# A nanobody against a tetracyclin repressor-like C-terminal domain

The starting design was a 118-residue nanobody (VHH) directed at a tetracyclin repressor-like C-terminal domain-containing protein from unclassified Acidobacteriota. All structures were predicted, and every binding outcome was inferred from them rather than measured.

Target sequence: MTAGALVQRFGSKRELVRAQARYAAATGDIGFGAPRTARLSSPLRALRAVTAVHAKLAESPCAALRNLAYLQNDLADPVLRRHLLRLGRAARARYEQLLADAVLSGELRADTDVRALARMIEVTLGGSYLAWTLYREGPAATHLRKDLDATLRPYLRRGVERAGS

Starting design: QVQLQESGGGLVQAGGSLRLSCAASGTILSIISAGWYRQAPGKERELVAGIFSDGSTNYADSVKSRFTISRDNAKNTVYLQMNSLKPEDTAVYYCAALIMSGGVRFYWGQGTQVTVSS

Computed backbone of the complex, before any changes:
């Protein structure tokens, strides 16, 4: 199914873009262009910046709940789910690239399974977003950063853990 | 089916030079980023040098100015030029690379021994 066929089904490009935004908010996949980038002096800093962009999409718990409700319907639609699957695969590949670069920069341990960690990060950010709508303790950005950092901690090379002060 | 093959290791006297090569083989591939690690007996594997997709490089302090990482995209090969070698550079050297071949995956080579005698 092409992008044109998706627009025809949903009646406008705006509706398709809105579905993509809901998916990005729920899964943390918002960095399609930002961390493309061996140019950053720290791949881990680039990865952590994703939580800041993700948090901007979670303006309030009520808005986040509406996004989750729409996402639930989107995933039930076979045509839209197929499109979102392509986006999800691309996002995971970008996380994998950042994590591989973090290994090569010395920020992550050499024995890091970057494919597994990329999947774990995707799941963690999605779960953190959902958990925030329930607990509502402080800003979403704080919640997402805390959960991302906890997920990364076992894979950090010694010394890098202390550099965050 | 992608494989990384290191070559160029061996025995060399202190002050000498070696050039390591890491060739990526497989069907229709490109190297996105790559690096060299080393591991001496009883020590943790440590980063030596990395080269990223934009051509920028990173070096361990212990090898800065003596080692140079480079790549030849036409040959899908990454190099480590090691000059002014010291006995403490003795280690197994491993190539690692992020490779696009249908998908994006991170690969390790099998390693090549470098021994620097005094």
């Amino acid at each position: 199914m092409t992008a044109g066929a998706l627009v025809q089904r949903f009646g406008s490009k705006r509706e398709l873009v809105r579905a993509q935004a809901r998916y990005a908010a729920a899964t943390g996949d918002i960095g399609f262009g930002a961390p493309r980038t061996a140019r950053l002096s720290s791949p881990l800093r680039a990865l952590r910046a994703v939580t800041a962009v993700h948090a901007k999409l979670a303006e309030s718990p009520c808005a986040a709940l509406r996004n989750l409700a729409y996402l639930q319907n989107d995933l039930a639609d076979p045509v839209l789910r197929r499109h979102l699957l392509r986006l999800g695969r691309a996002a995971r590949a970008r996380y994998e690239q950042l994590l591989a670069d973090a290994v090569l920069s010395g920020e992550l341990r050499a024995d890091t399974d970057v494919r597994a960690l990329a999947r774990m990060i995707e799941v963690t950010l999605g779960g953190s977003y959902l958990a925030w709508t329930l607990y509502r303790e402080g800003p979403a950005a704080t919640h997402l950063r805390k959960d991302l950092d906890a997920t990364l901690r076992p894979y950090l090379r010694r010394g890098v853990e202390r550099a965050g002060s | 089916q992608v494989q990384l093959q290191e070559s160029g290791g061996g025995l060399v006297q202190a002050g000498g030079s070696l050039r390591l090569s890491c060739a990526a083989s497989g069907t229709i591939l490109s190297i996105i980023s790559a690096g060299w690690y080393r591991q001496a007996p009883g020590k943790e594997r440590e980063l030596v040098a990395g080269i990223f997709s934009d051509g920028s490089t990173n070096y361990a302090d212990s090898v800065k100015s003596r080692f140079t990482i480079s790549r030849d995209n036409a040959k899908n090969t990454v190099y480590l030029q090691m000059n002014s070698l010291k006995p403490e550079d003795t280690a197994v050297y491993y190539c690692a690379a992020l490779i696009m071949s249908g998908g994006v995956r991170f690969y390790w080579g099998q390693g090549t021994q470098v021994t620097v005698s005094s």

Residues are numbered sequentially along each chain, not by an antibody scheme. The nanobody sat against the target helix bearing Q97, A100, D101, V103, L104 and S105. Binder S33 in CDR1 hydrogen-bonded to target D101, while F52 and N58 in CDR2 met the end of that helix. From CDR3, L98 and F106 lay along it, and R105 stood near target R115. The framework took part too: Y37 hydrogen-bonded to the backbone of target V103, L47 rested on target L104 and S105, and Y37, R45 and W108 gathered around target A110 in the following loop.

A script chose the edits. Each round started from the baseline, meaning the best design so far, and was compared with it.

## CDR1 and CDR2 around target D101

Round 1 combined F52R and S53N in CDR2. Binder F52 had rested against target D101, L104 and S105, while S53 had no consistent partner. The variant was predicted to bind less strongly, and the baseline stayed as it was. It could not be placed reliably on the target, so its contacts were unknown. Putting a charge where a ring had covered a leucine may have cost hydrophobic packing, but the two edits could not be judged separately.

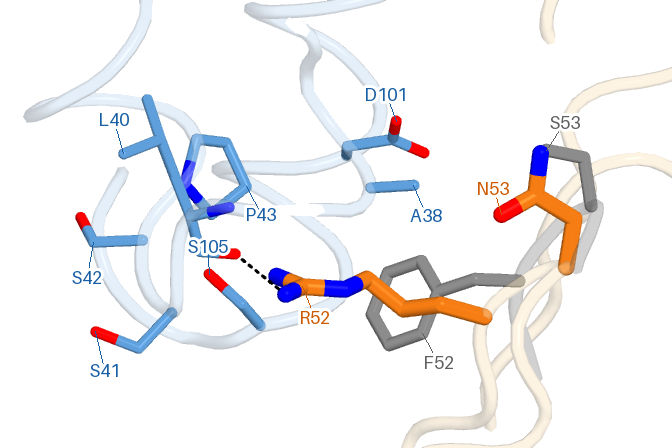
F52R and S53N near target P43, D101 and S105, with old side chains in gray, new ones in orange and target residues in blue. Only one of the repeated predictions is pictured each time, with dashes for its possible hydrogen bonds; only those that persist from model to model count as bonds in the text.

Round 2 tried S33H, replacing the CDR1 serine that hydrogen-bonded to target D101. In summary, the prediction was a setback, and the edit was dropped. No dependable binding mode emerged. Histidine can form hydrogen bonds too, but its ring may have been too bulky to do so from a spot that suited a short hydroxyl side chain.

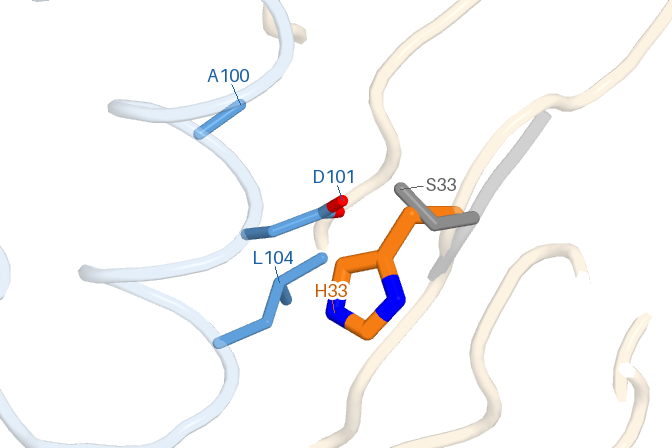
S33H laid onto the earlier design's pose, beside target A100, D101 and L104.

Round 3 paired S33T with F52Y, altering both the serine bonded to target D101 and the ring over target D101, L104 and S105. Under these edits, predicted affinity went down, and neither was kept. The variant's position on the target was uncertain. Both edits were conservative, adding only a methyl and a hydroxyl, which suggested a close fit at one site or both.

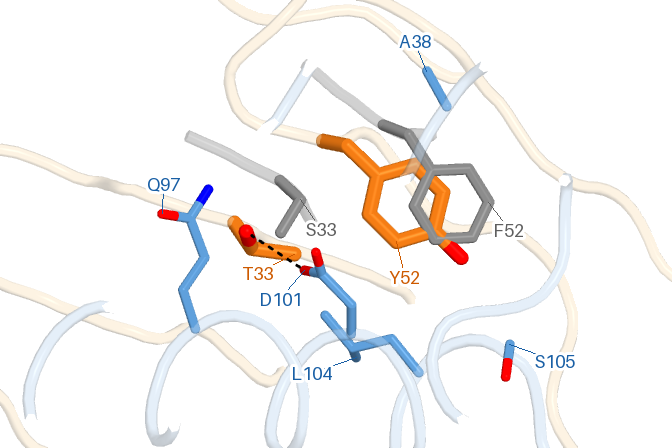
S33T and F52Y with target Q97, D101, L104 and S105.

## CDR3 and CDR2 at the rim

Round 4 made M100F in CDR3, where the methionine had no lasting contact with the target. This edit raised the binder's predicted affinity, and the variant became the baseline. The phenylalanine found no steady partner either, and binder L47 lost its contact with target L104, so the contacts did not explain the gain. One possibility was that a less flexible side chain helped to organize the loop.

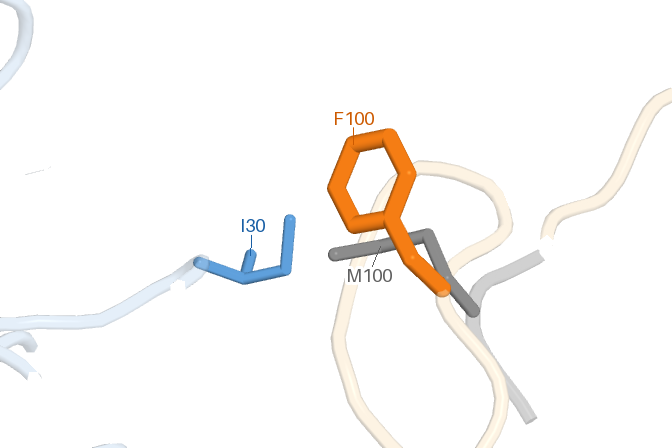
M100F with target I30.

Round 5 introduced D54W in CDR2, where the aspartate had leaned on target L40. The edit rendered the binder less potent in the prediction, so D54 stayed. The tryptophan only grazed target A38, S41 and P43. A large aromatic ring generally helps when it can be buried, and this one seemed to give up an existing contact without finding a pocket.

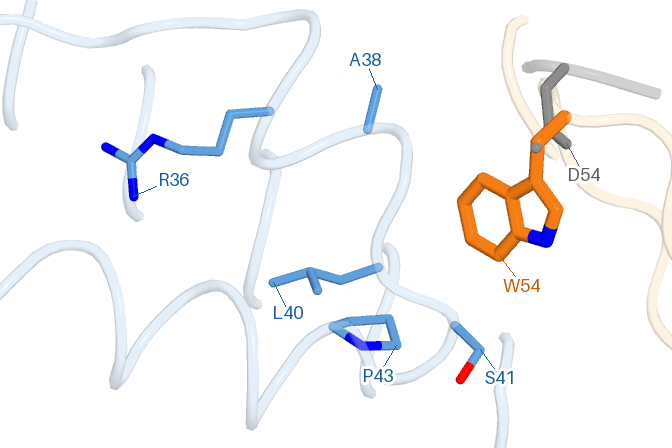
D54W among target R36, A38, L40, S41 and P43.

## Small side chains facing target D101 and L104

Round 6 placed A96D at the base of CDR3, where the alanine had just brushed target L104. In its presence, modelled binding appeared greatly diminished, and the edit was discarded. No convincing arrangement of the complex was found. A carboxylate is costly to remove from water, and a neighboring leucine would probably have offered nothing in return.

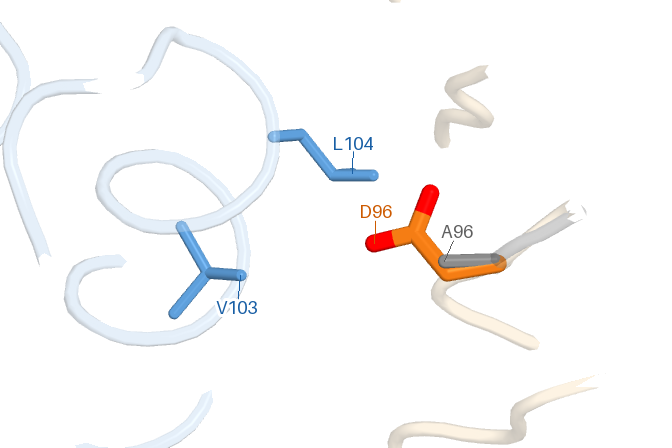
A96D laid onto the earlier design's pose, next to target V103 and L104.

Round 7 returned to the binder's hydrogen-bond partner for target D101, this time with S33D. The variant was predicted to bind far less strongly, and the serine was retained. Its contacts could not be established. Aspartate would normally be unable to donate the serine's hydrogen bond and would set one negative charge against another. Together with the histidine and threonine variants, this suggested that the site preferred a very small, neutral donor.

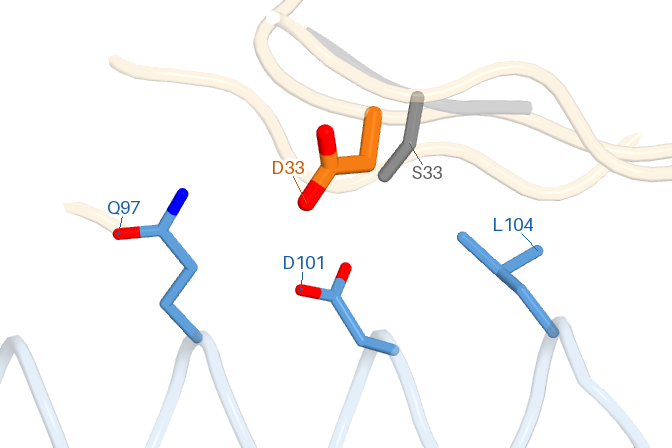
S33D with target Q97, D101 and L104.

## The flank of CDR2

Round 8 tested S56F, at a CDR2 serine with no regular target contact. The predicted result was a large setback, and the baseline was unchanged. The variant had no trustworthy placement, and no lost contact at this position accounted for the drop. The ring may have crowded the loop or changed its shape.

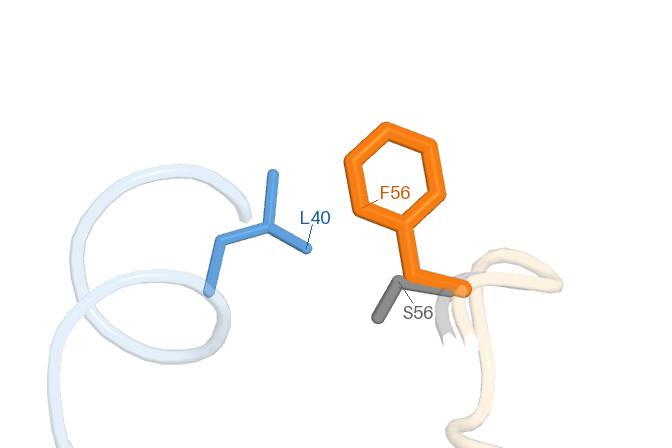
S56F laid onto the earlier design's pose, with target L40.

Round 9 combined F52T and S56L. In the baseline, binder F52 lay against target L104 and S105, while S56 remained without a steady partner. With this pair, computed affinity for the target went down, and both edits were set aside. The complex was too uncertain to read contacts from. Threonine may have been too short and polar to replace the ring, or position 56 may again have disfavored a larger hydrophobic residue.

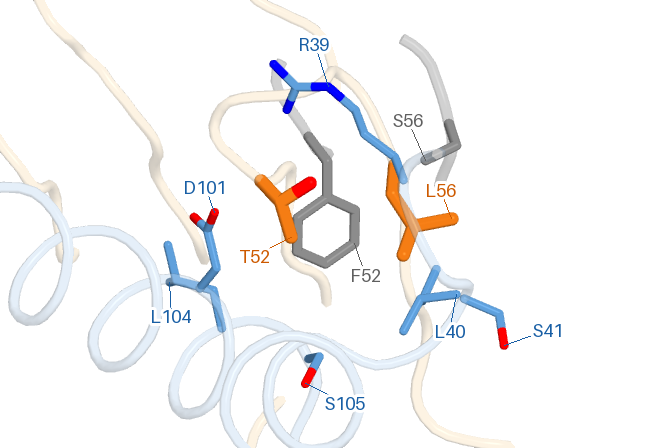
F52T and S56L with target R39, L40, S41, D101, L104 and S105.

## CDR3 beside target R115

Round 10 made R105L, at the CDR3 arginine that stood close to the like-charged target R115. The edit sharply lowered predicted affinity and was not carried forward. The leucine variant could not be positioned with confidence. Relieving charge repulsion might have been expected to help, so the contacts left this result unexplained. The position may have needed a polar side chain that was comfortable in water.

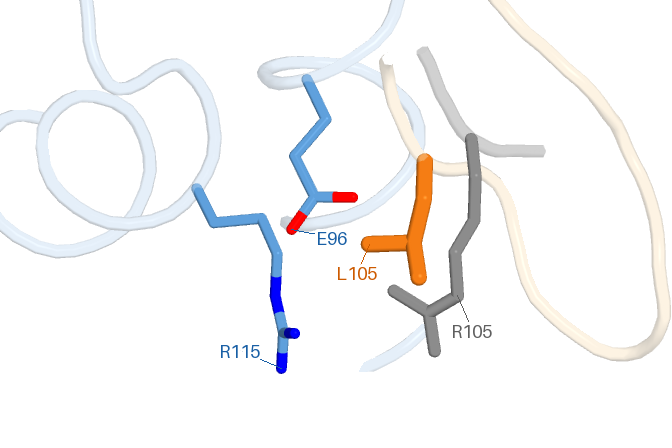
R105L with target E96 and R115.

## CDR2 and the target's N-terminal region

Round 11 tried S53Y in CDR2, where the serine had made only glancing contact with target R36. The edit was predicted to render the binder far more potent, and it joined M100F in the baseline. The tyrosine lay against target T27, G28 and P35 and hydrogen-bonded to the P35 backbone. Elsewhere, binder I28 gained contacts with target V17 and R18, and binder S30 formed a hydrogen bond to the backbone of target A21. Tyrosine's reach, broad ring and polar tip probably let it engage surface that serine could not.

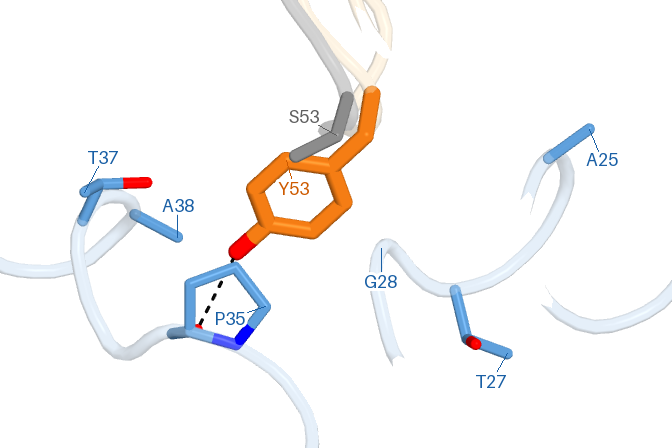
S53Y with the old binder laid onto the new pose, near target T27, G28 and P35.

## CDR1 opposite target L104

Round 12 introduced G35A in CDR1, where the glycine had lightly touched target L104. With the alanine present, predicted binding appeared much diminished, so the glycine stayed. No reliable pose was obtained. The likeliest reading was that the absence of a side chain left room for the target leucine, and that even a methyl group intruded. An effect on the binder's own backbone was also possible.

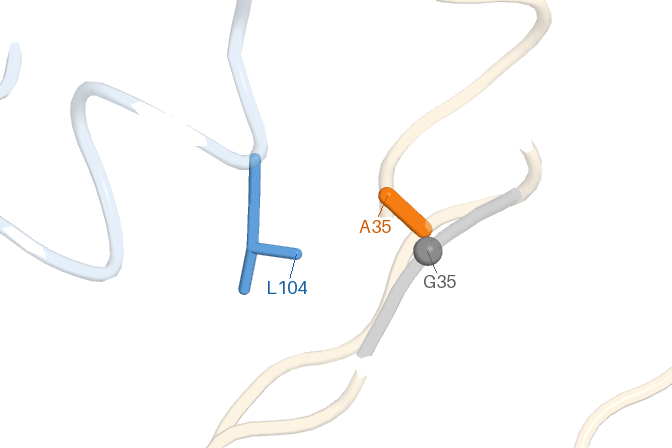
G35A with target L104.

## CDR2 and CDR3 along the target helices

Round 13 paired F52L with R105E. Binder F52 had covered target D101, L104 and S105, and binder R105 had lain against target R115 despite their shared charge. The variant was predicted to bind more strongly, and both edits entered the baseline.

Binder L52 kept the ring's partners and added target P43, while binder E105 formed a salt bridge with target R115. Binder V104 gained contact with target E96. Binder Y53 made a new backbone hydrogen bond to target D101, giving up target T27 and G28 and its bond to target P35. Glutamate plausibly turned repulsion into attraction while keeping position 105 polar, and leucine kept position 52 hydrophobic. Neither edit was tested alone, so the gain belonged to the pair.

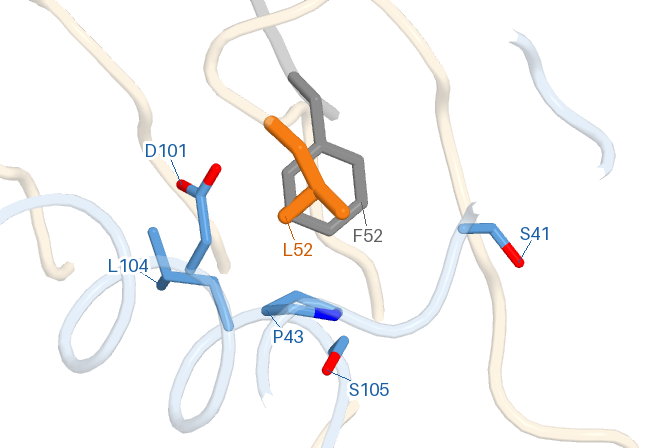
F52L with target S41, P43, D101, L104 and S105.

Round 14 made Y53V. By then the tyrosine rested on target Q97, with its backbone bonded to target D101. The prediction amounted to a major setback, and Y53 was kept. Where the variant sat was unclear. Valine has the same backbone groups, but its short, branched side chain may have lacked the reach to pack or shifted the loop. This agreed with the earlier preference for tyrosine over serine.

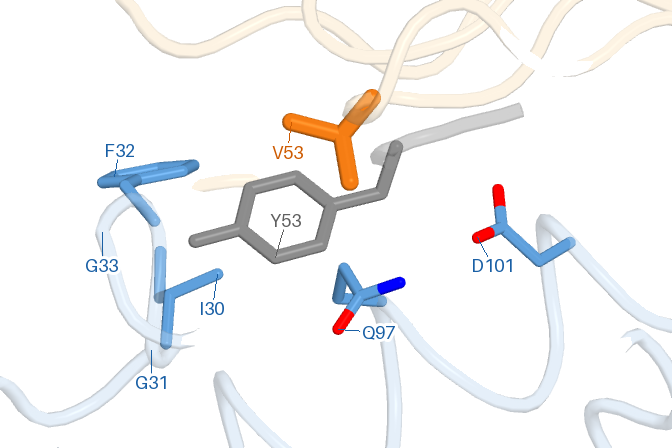
Y53V laid onto the earlier design's pose, with target I30, F32, Q97 and D101.

Round 15 combined L52R and N58F in CDR2. Binder L52 had touched target P43, D101, L104 and S105, and binder N58 had rested on target S105. Under these edits, expected affinity fell steeply, and the baseline stood. The prediction gave no settled interface. Both variants with arginine at position 52 had now fared poorly, consistent with a site that preferred a nonpolar residue, although each carried a second edit that could have been responsible.

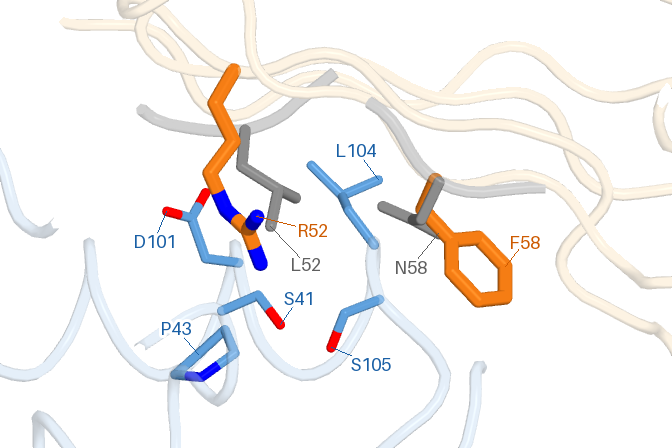
L52R and N58F laid onto the earlier design's pose, with target P43, D101, L104 and S105.

## The whole interface

The best design was the one from round 13, carrying F52L, S53Y, M100F and R105E. It was predicted to bind far better than the starting design, and its interface was modelled with confidence.

Final design: QVQLQESGGGLVQAGGSLRLSCAASGTILSIISAGWYRQAPGKERELVAGILYDGSTNYADSVKSRFTISRDNAKNTVYLQMNSLKPEDTAVYYCAALIFSGGVEFYWGQGTQVTVSS

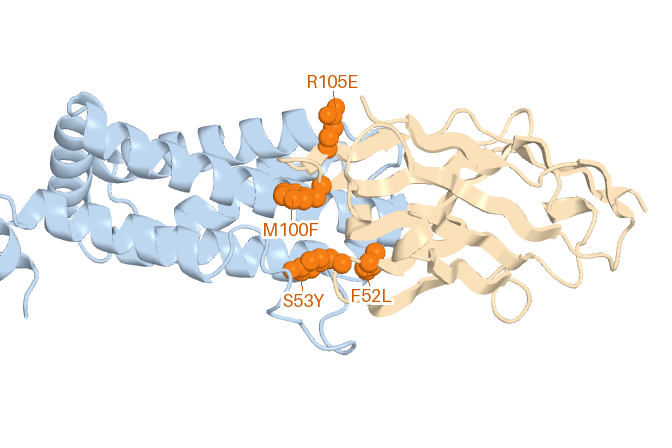
The final complex, with the target in pale blue, the binder in pale orange and the side chains that differ from the start as orange spheres.

The predictions favored a binder that covered the target helix from Q97 to S105 with mostly hydrophobic side chains: L47, L52, L98 and F106. Binder Y37, R45 and W108 held the adjoining loop at target A110. Of these positions only 52 was varied, so the case for the others rested on their modelled contacts.

Around that core, the favored binder had a serine at 33 to hydrogen-bond with target D101, and glycine at 35 and alanine at 96 near target L104. Tyrosine at 53 gave the largest predicted gain, and phenylalanine at 100 helped without a steady contact. Glutamate at 105, opposite target R115, was favored together with leucine at 52.

The predictions argued against aspartate at binder positions 33 and 96, added bulk at 33 and 35, large aromatics at 54 and 56, valine at 53 and leucine at 105. They also disfavored polar or charged residues at 52, though that evidence came only from paired edits.